# Editing a nanobody against an ArnR1-like protein

The target is an ArnR1-like winged helix-turn-helix domain-containing protein from Candidatus Methanosuratincola.

Target sequence: MGKTKRALFDVFSSILEVADKKGGVNKTAIVYNANLNFLRAEEHIRLLVDHGLLCTFGDGTKYCTTEKGREFIQRYRSLLQLISKNNAMKD

Starting nanobody, numbered sequentially along the chain: EVKLVESGGGLVQPGGSLRLSCAASGSLSSLAVVGWYRQTPGKQRDLVADITRGGGTAYGDSVKGRFTISRDNTKNTVYLQMNSLKPEDTAVYYCYGLPSPRARYWGQGTQVTVSS

Computed backbone of the complex, before any changes:
Amino acid sequence: MGKTKRALFDVFSSILEVADKKGGVNKTAIVYNANLNFLRAEEHIRLLVDHGLLCTFGDGTKYCTTEKGREFIQRYRSLLQLISKNNAMKD
Amino acid sequence: EVKLVESGGGLVQPGGSLRLSCAASGSLSSLAVVGWYRQTPGKQRDLVADITRGGGTAYGDSVKGRFTISRDNTKNTVYLQMNSLKPEDTAVYYCYGLPSPRARYWGQGTQVTVSS
């Protein structure tokens, strides 16, 4: 089977959750807690900042999750529940 | 559209203390980041301190251990407690706020002068 590939939005949610805890984190903390390599972390962080889900602070050295980013997390969780709830055989 | 108004600047002796306030006209909790930069004539502005909605902080290297940033959401105000002031802390101090990564708002600035 090889390594399990994570969905892009699982990765985004992981970054946003890490950056929301304790009010913000540096890139190294994102890499470790979201199980990324540095190149992928930079790419994902840039996308999240561009879309307004993540903000920088500490003169660009740290990242924190915006209100829009929190909304992304909540909506993504809701979508995942639909898949879970659409499995009618499981109750 | 948040307006930021600084107060508390002034003249102080080396070793003294000041507390700056930054009052927000809108909800402070709508700002992902709020904080202070400072600028001396002929130099680029430098980070003094900022604080996130969740309470995370960062400080400029030259002020670590001497300055403390805090926020009071019920008063829509951010405070900068400045202790052990030095002549090199003399600058115009600007409050800033980030509702989003691309929309930085600035206050008008308040002068702090540390004079021996």
């Amino acid at each position: 089977m090889g390594k399990t590939k994570r969905a892009l939005f699982d990765v985004f949610s992981s970054i946003l959750e890490v950056a929301d805890k304790k009010g913000g984190v540096n890139k190294t903390a994102i890499v470790y807690n979201a199980n990324l390599n540095f190149l992928r972390a930079e790419e994902h962080i840039r996308l999240l900042v561009d879309h307004g889900l993540l903000c920088t602070f500490g003169d660009g050295t740290k990242y924190c999750t915006t209100e829009k980013g929190r909304e992304f997390i909540q909506r993504y969780r809701s979508l995942l529940q639909l898949i879970s709830k659409n499995n009618a055989m499981k109750d | 559209e948040v307006k930021l108004v600084e107060s508390g600047g002034g003249l102080v002796q080396p070793g003294g203390s000041l507390r700056l306030s930054c009052a927000a006209s809108g909800s402070l909790s709508s700002l992902a980041v709020v904080g202070w930069y400072r600028q001396t004539p002929g130099k680029q502005r430098d980070l003094v301190a900022d604080i996130t909605r969740g309470g995370g902080t960062a400080y400029g290297d030259s002020v670590k251990g001497r300055f403390t940033i805090s926020r009071d959401n019920t008063k829509n105000t951010v405070y900068l407690q400045m202790n052990s002031l030095k002549p090199e802390d003399t600058a115009v101090y600007y409050c800033y706020g980030l509702p989003s990564p691309r929309a930085r708002y600035w206050g008008q600035g308040t002068q702090v002068t540390v004079s021996s």

All structures and binding outcomes here come from computation, not experiment.

## Trial 1

Would the G56N, L98F variant be a stronger or a weaker candidate than the parent sequence, here the starting design?

Much weaker, the prediction suggests. In the parent sequence, Leu98 in CDR3 rests against target Cys55, while Gly56 in CDR2 grazes target Lys22, Gly23 and Phe57. Larger side chains may crowd either spot, but the variant cannot be placed reliably, so the cause is uncertain.

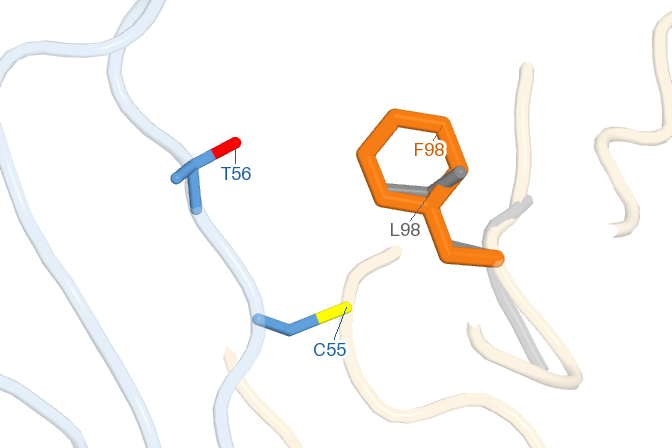
L98F overlaid on the parent pose near target Cys55 and Thr56, with the old side chain gray, the new one orange and target residues blue. The close-ups each come from a single predicted structure, whose polar contacts are dashed; the text follows the consensus of the predictions, so the two can differ.

## Trial 2

Do T52D and G54S hurt binding?

Yes, predicted binding suffers. Binder Thr52 hydrogen-bonds to the backbone of target Gly23 and nestles against target Phe57 and Cys64. The variant docks differently, with Asp52 against target Leu36 and Asn37 and Ser54 making no lasting contact. A charge may be unwelcome in threonine's partly nonpolar niche.

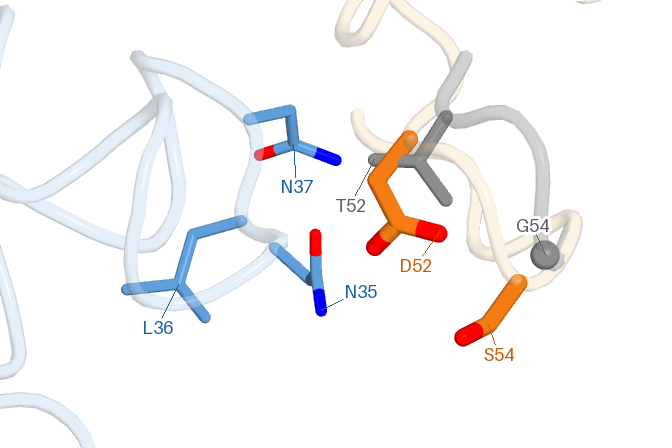
T52D and G54S near target Asn35, Leu36 and Asn37, with the parent overlaid on the variant's pose.

## Trial 3

Would D50I and P101L strengthen the binder's grip?

No, the modelled grip is far weaker, with no dependable pose. Binder Asp50 lies against target Phe57 and hydrogen-bonds to the backbone of target Gly58, a bond isoleucine's side chain cannot make. Binder Pro101 fits against target Val49, Gly52 and Cys55, and leucine lacks its compact, rigid ring. Either loss could matter.

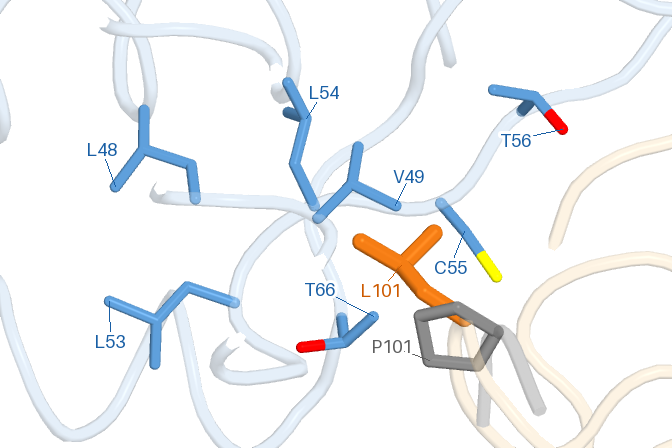
P101L overlaid on the parent pose near target Val49, Leu54 and Cys55.

## Trial 4

Is binding impaired by S100T and R102G?

Yes, severely, according to the prediction, which finds no convincing arrangement. Binder Ser100 only brushes target Cys55, whereas Arg102 forms a salt bridge with the target's Asp50. Glycine removes that charge and may loosen CDR3, though its effect cannot be separated from that of S100T.

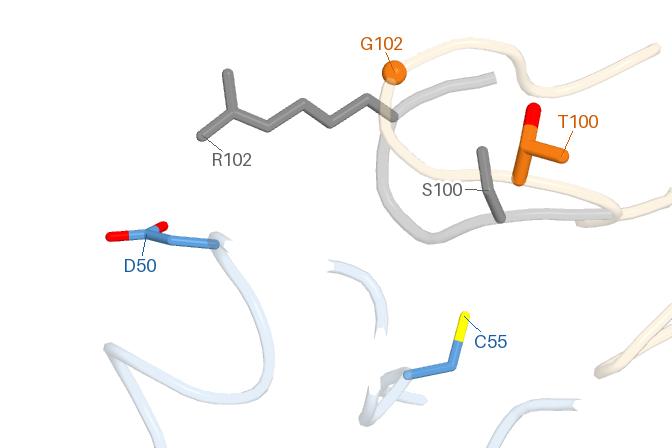
R102G and S100T overlaid on the parent pose beside target Asp50 and Cys55.

## Trial 5

Is the T52D, R53S variant a stronger binder than the parent sequence?

No, it is predicted to be far weaker, and its placement is unclear. It replaces the threonine that bonds to target Gly23 and the arginine that pairs with target Glu67. T52D also features in the setback of trial 2, which casts suspicion on it without isolating it.

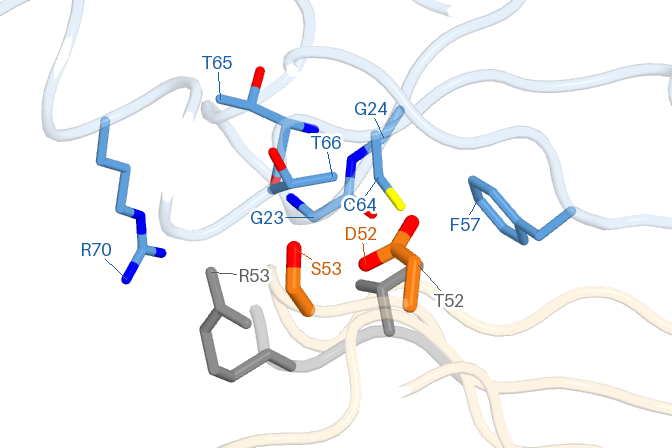
T52D and R53S overlaid on the parent pose near target Gly23, Phe57, Cys64 and Arg70.

## Trial 6

Would D50R with T52I make a stronger or a weaker candidate?

A much weaker one, it seems from the model, which yields no trustworthy pose. Binder Asp50 and Thr52 both touch target Phe57 while hydrogen-bonding to the target's backbone. Arginine reverses the charge and adds length, and isoleucine lacks a hydroxyl, so both bonds are plausibly at risk.

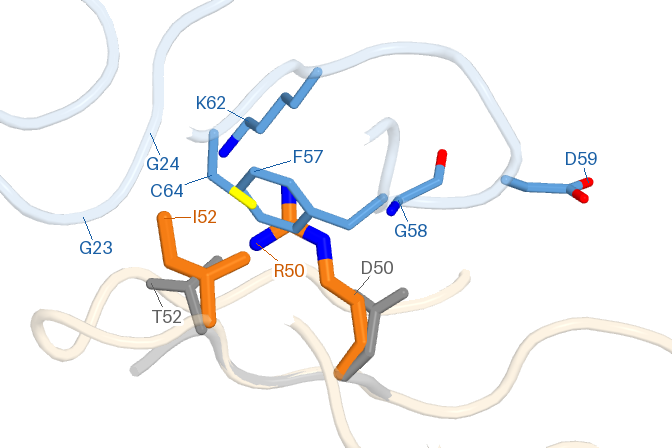
D50R and T52I overlaid on the parent pose near target Gly23, Phe57, Gly58 and Cys64.

## Trial 7

Do R53G and R102Y hurt binding?

No, computed binding is essentially unchanged, and the parent sequence stays. Binder Gly53 gives up the salt bridge to target Glu67 but also escapes the like charge of target Arg70, so these effects may cancel. Binder Tyr102 trades a salt bridge for packing against target Asp50 and hydrogen bonds to the backbone of target Val49 and Asp50. A positive charge therefore seems dispensable there.

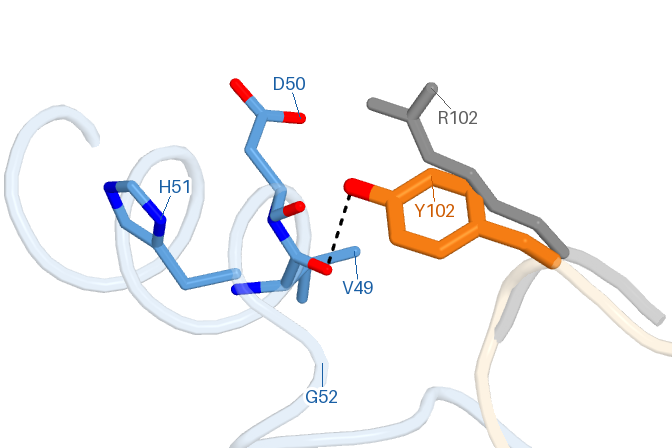
R102Y beside target Val49, Asp50, His51 and Gly52.

## Trial 8

Would D50N and G54D tighten the hold on the target?

No, the predicted hold weakens greatly, leaving no reliable pose. Asparagine keeps the shape of binder Asp50 but, being neutral, may bond less well to the backbone of target Gly58. G54D meanwhile puts an acid where the binder skims target Gly23. Either edit could be responsible.

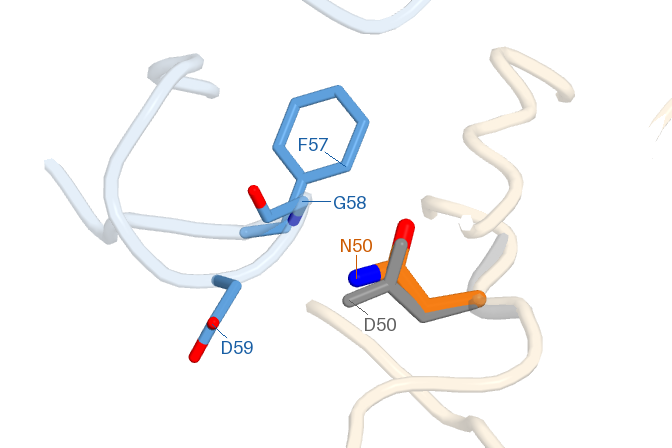
D50N overlaid on the parent pose beside target Phe57, Gly58 and Asp59.

## Trial 9

Is binding impaired by R53K and G55S?

No, it is predicted to be preserved, though neither edit is kept. The binder sits differently: Lys53 does not take over the salt bridge to target Glu67, and Ser55 loses glycine's light touch on target Gly23. Neither finds a stable partner, so these contacts do not explain the tie.

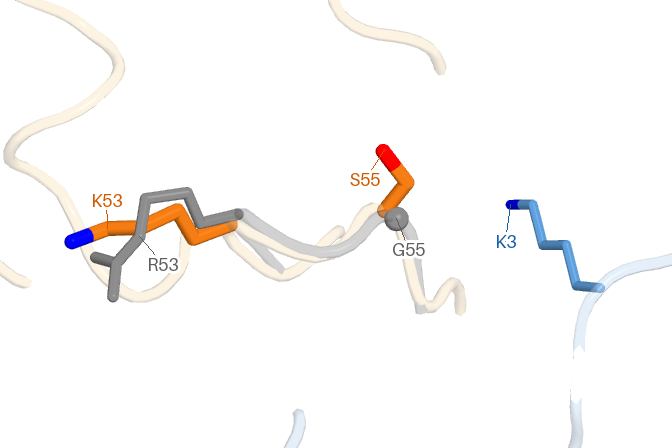
R53K and G55S with target Lys3, the parent overlaid on the variant's pose.

## Trial 10

Is the T52E, G56R variant a stronger binder than the parent sequence?

No, it is computed to be weaker. Binder residue 52 leaves target Gly23, Phe57 and Cys64 for Leu36 and Asn37. In this different pose, binder Arg56 leans on target Arg6 and bonds through its backbone to target Asn37. The resemblance to trial 2 suggests that an acid at 52 fits the original site poorly.

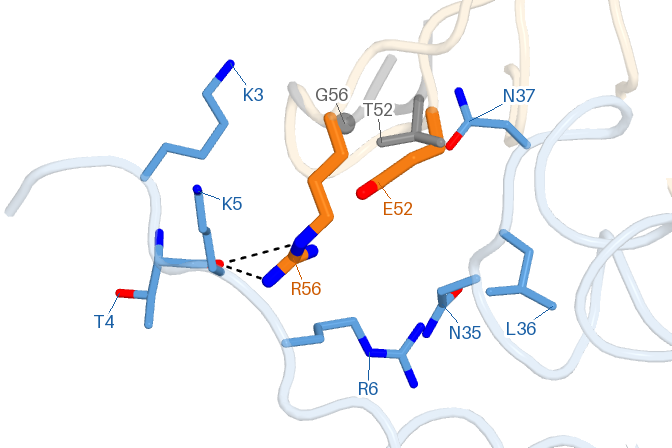
T52E and G56R near target Arg6, Leu36 and Asn37, with the parent overlaid on the variant's pose.

## Trial 11

Would the R53L, S100R variant be a stronger or a weaker candidate?

Weaker, by prediction. Neither new side chain engages the target steadily, so the salt bridge to target Glu67 goes unreplaced. The binder shifts, and its Gly56 gains a backbone hydrogen bond with target Lys22. However, its Ala32 leaves target Cys55, and its Thr52 loses both the bond to target Gly23 and contact with target Cys64. These losses may outweigh the gain.

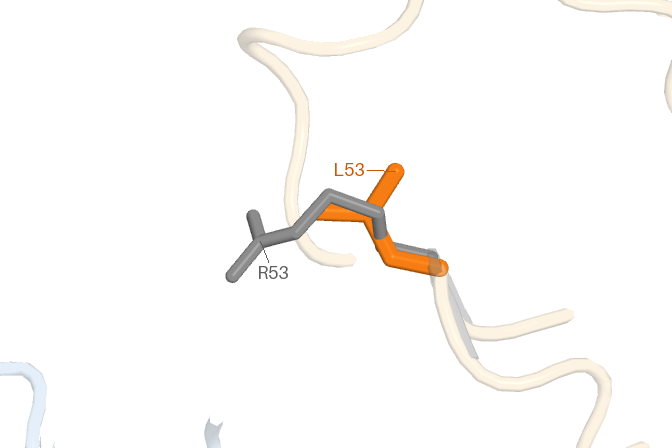
R53L with the parent overlaid on the variant's pose and no target residue near enough to draw.

## Trial 12

Do R53S and P99K hurt binding?

No, they help predicted binding, and both enter the parent sequence. Binder Ser53 forgoes the salt bridge to target Glu67 and hydrogen-bonds to target Arg70, plausibly turning a repulsive neighbor into a partner. Glycine, lysine and leucine make no such bond, and serine's poor showing in trial 5 may reflect T52D. Binder Lys99 only grazes target Thr66, but replacing proline could relax CDR3, so the credit belongs to the pair.

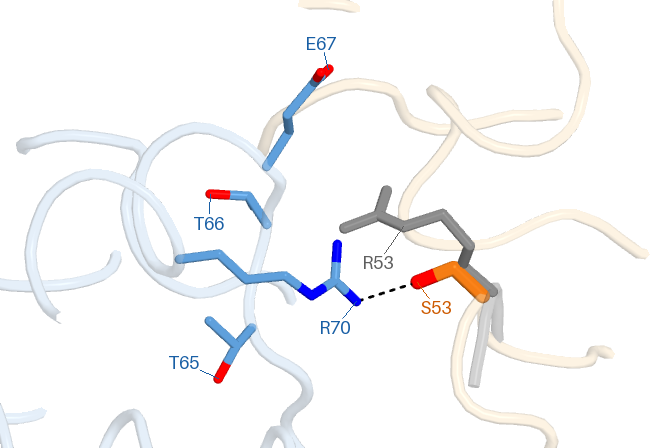
R53S beside target Thr65, Thr66, Glu67 and Arg70.

## Trial 13

Would G54R and A103T strengthen the binder's grip?

Yes, modelled binding strengthens, and both edits are carried forward. Where binder Gly54 hardly reaches the target, Arg54 lies against target Asp20, Gly23 and Arg70 and forms a salt bridge with Asp20. That may outweigh repulsion from Arg70. Binder residue 103 has no lasting contact before or after, so G54R is the likelier contributor, although it is not tested alone.

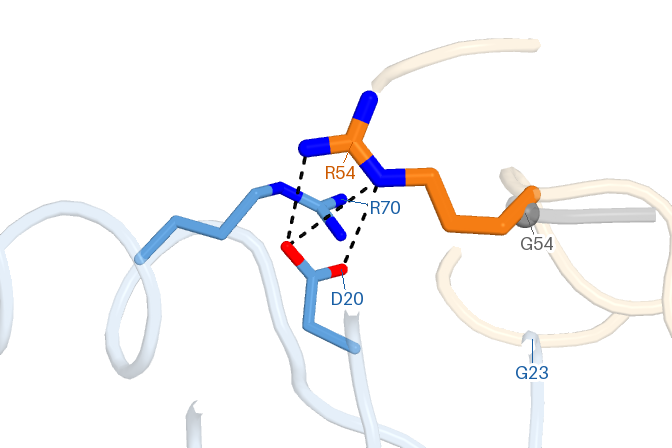
G54R beside target Asp20, Gly23 and Arg70.

## Trial 14

Is binding impaired by D50V and S100N?

Yes, it is predicted to be impaired, so both are dropped. Binder Val50 loses the hydrogen bond to target Gly58 and only skims target Phe57, while Asn100 keeps serine's faint contacts. Binder Ala32, Leu47 and Thr57 also lose their links to target Cys55, Asp59 and Lys62, respectively. This suggests that the aspartate helps seat the wider interface.

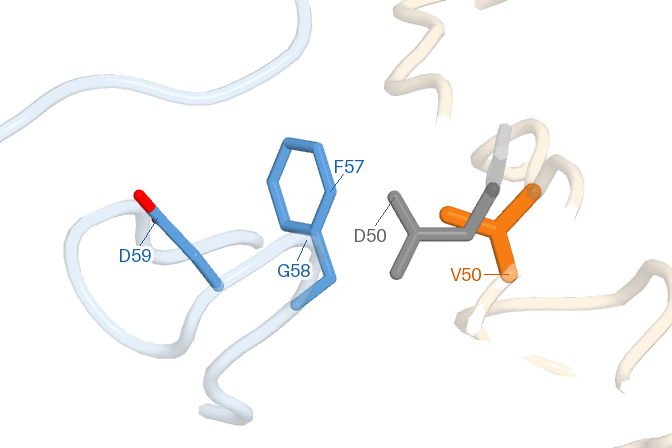
D50V beside target Phe57, Gly58 and Asp59.

## Trial 15

Is the S30G, D50T variant a stronger binder than the parent sequence?

No, it is expected to be far weaker. Binder residue 30 brushes target Glu67 either way, but Thr50, despite its hydroxyl, fails to bond to target Gly58. CDR2 gains contacts with target Lys22, while binder Thr52 loses its bond to target Gly23, and Ala32 and Leu47 part from target Cys55 and Asp59. Polarity alone seems insufficient at position 50.

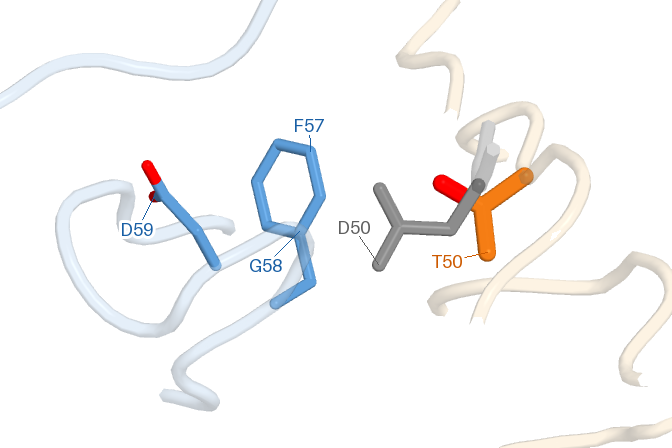
D50T beside target Phe57, Gly58 and Asp59.

## Trial 16

Would T57S with P101I make a stronger or a weaker candidate?

A weaker one, the model suggests. Binder Ile101 still meets target Val49 but loses proline's fit against target Gly52 and Cys55. Binder Ser57 loses the backbone hydrogen bond to target Lys62, perhaps because threonine's branching helps position the chain. Either edit may contribute.

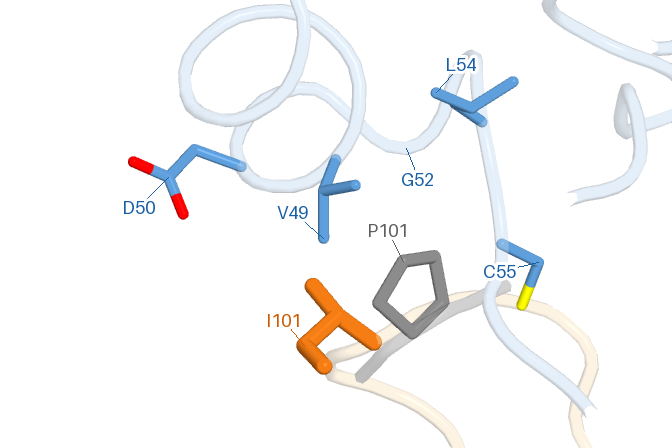
P101I near target Val49, Gly52 and Cys55.

## What this target wants from a binder

The best design carries R53S, G54R, P99K and A103T. It is predicted to bind far better than the start, with moderate confidence in its interface.

Final sequence: EVKLVESGGGLVQPGGSLRLSCAASGSLSSLAVVGWYRQTPGKQRDLVADITSRGGTAYGDSVKGRFTISRDNTKNTVYLQMNSLKPEDTAVYYCYGLKSPRTRYWGQGTQVTVSS

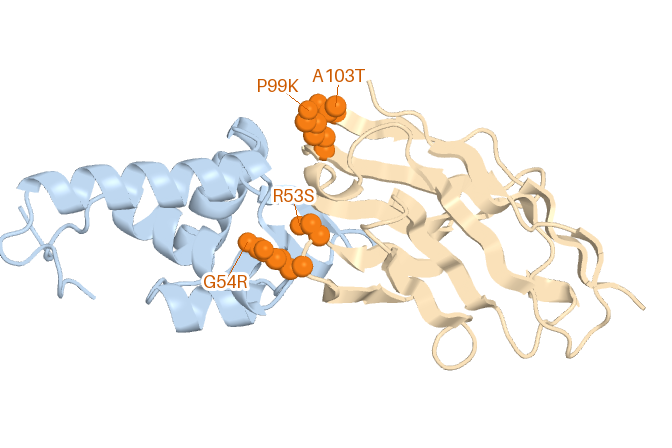
The whole final complex, with the target pale blue, the binder pale orange and side chains that differ from the start as orange spheres.

The predictions favor a binder that covers the target strand bearing Cys55 and Phe57. Binder Ala32, Leu98 and Pro101 supply nonpolar packing around the cysteine, and Val33 and Ala58 meet the phenylalanine. Beside them, the short polar side chains of binder Asp50 and Thr52 bond to the target's backbone, while the backbone of Thr57 bonds to target Lys62.

Toward the target's helices, the favored design has a small hydrogen-bonding serine at 53 facing target Arg70 and a long, positive arginine at 54 reaching target Asp20. At binder position 102, either arginine or tyrosine can engage target Asp50.

The predictions argue against replacing binder Asp50, putting an acid at 52, or swapping Pro101 for a bulkier hydrophobic residue. Because every trial pairs its edits, each of these preferences remains an inference.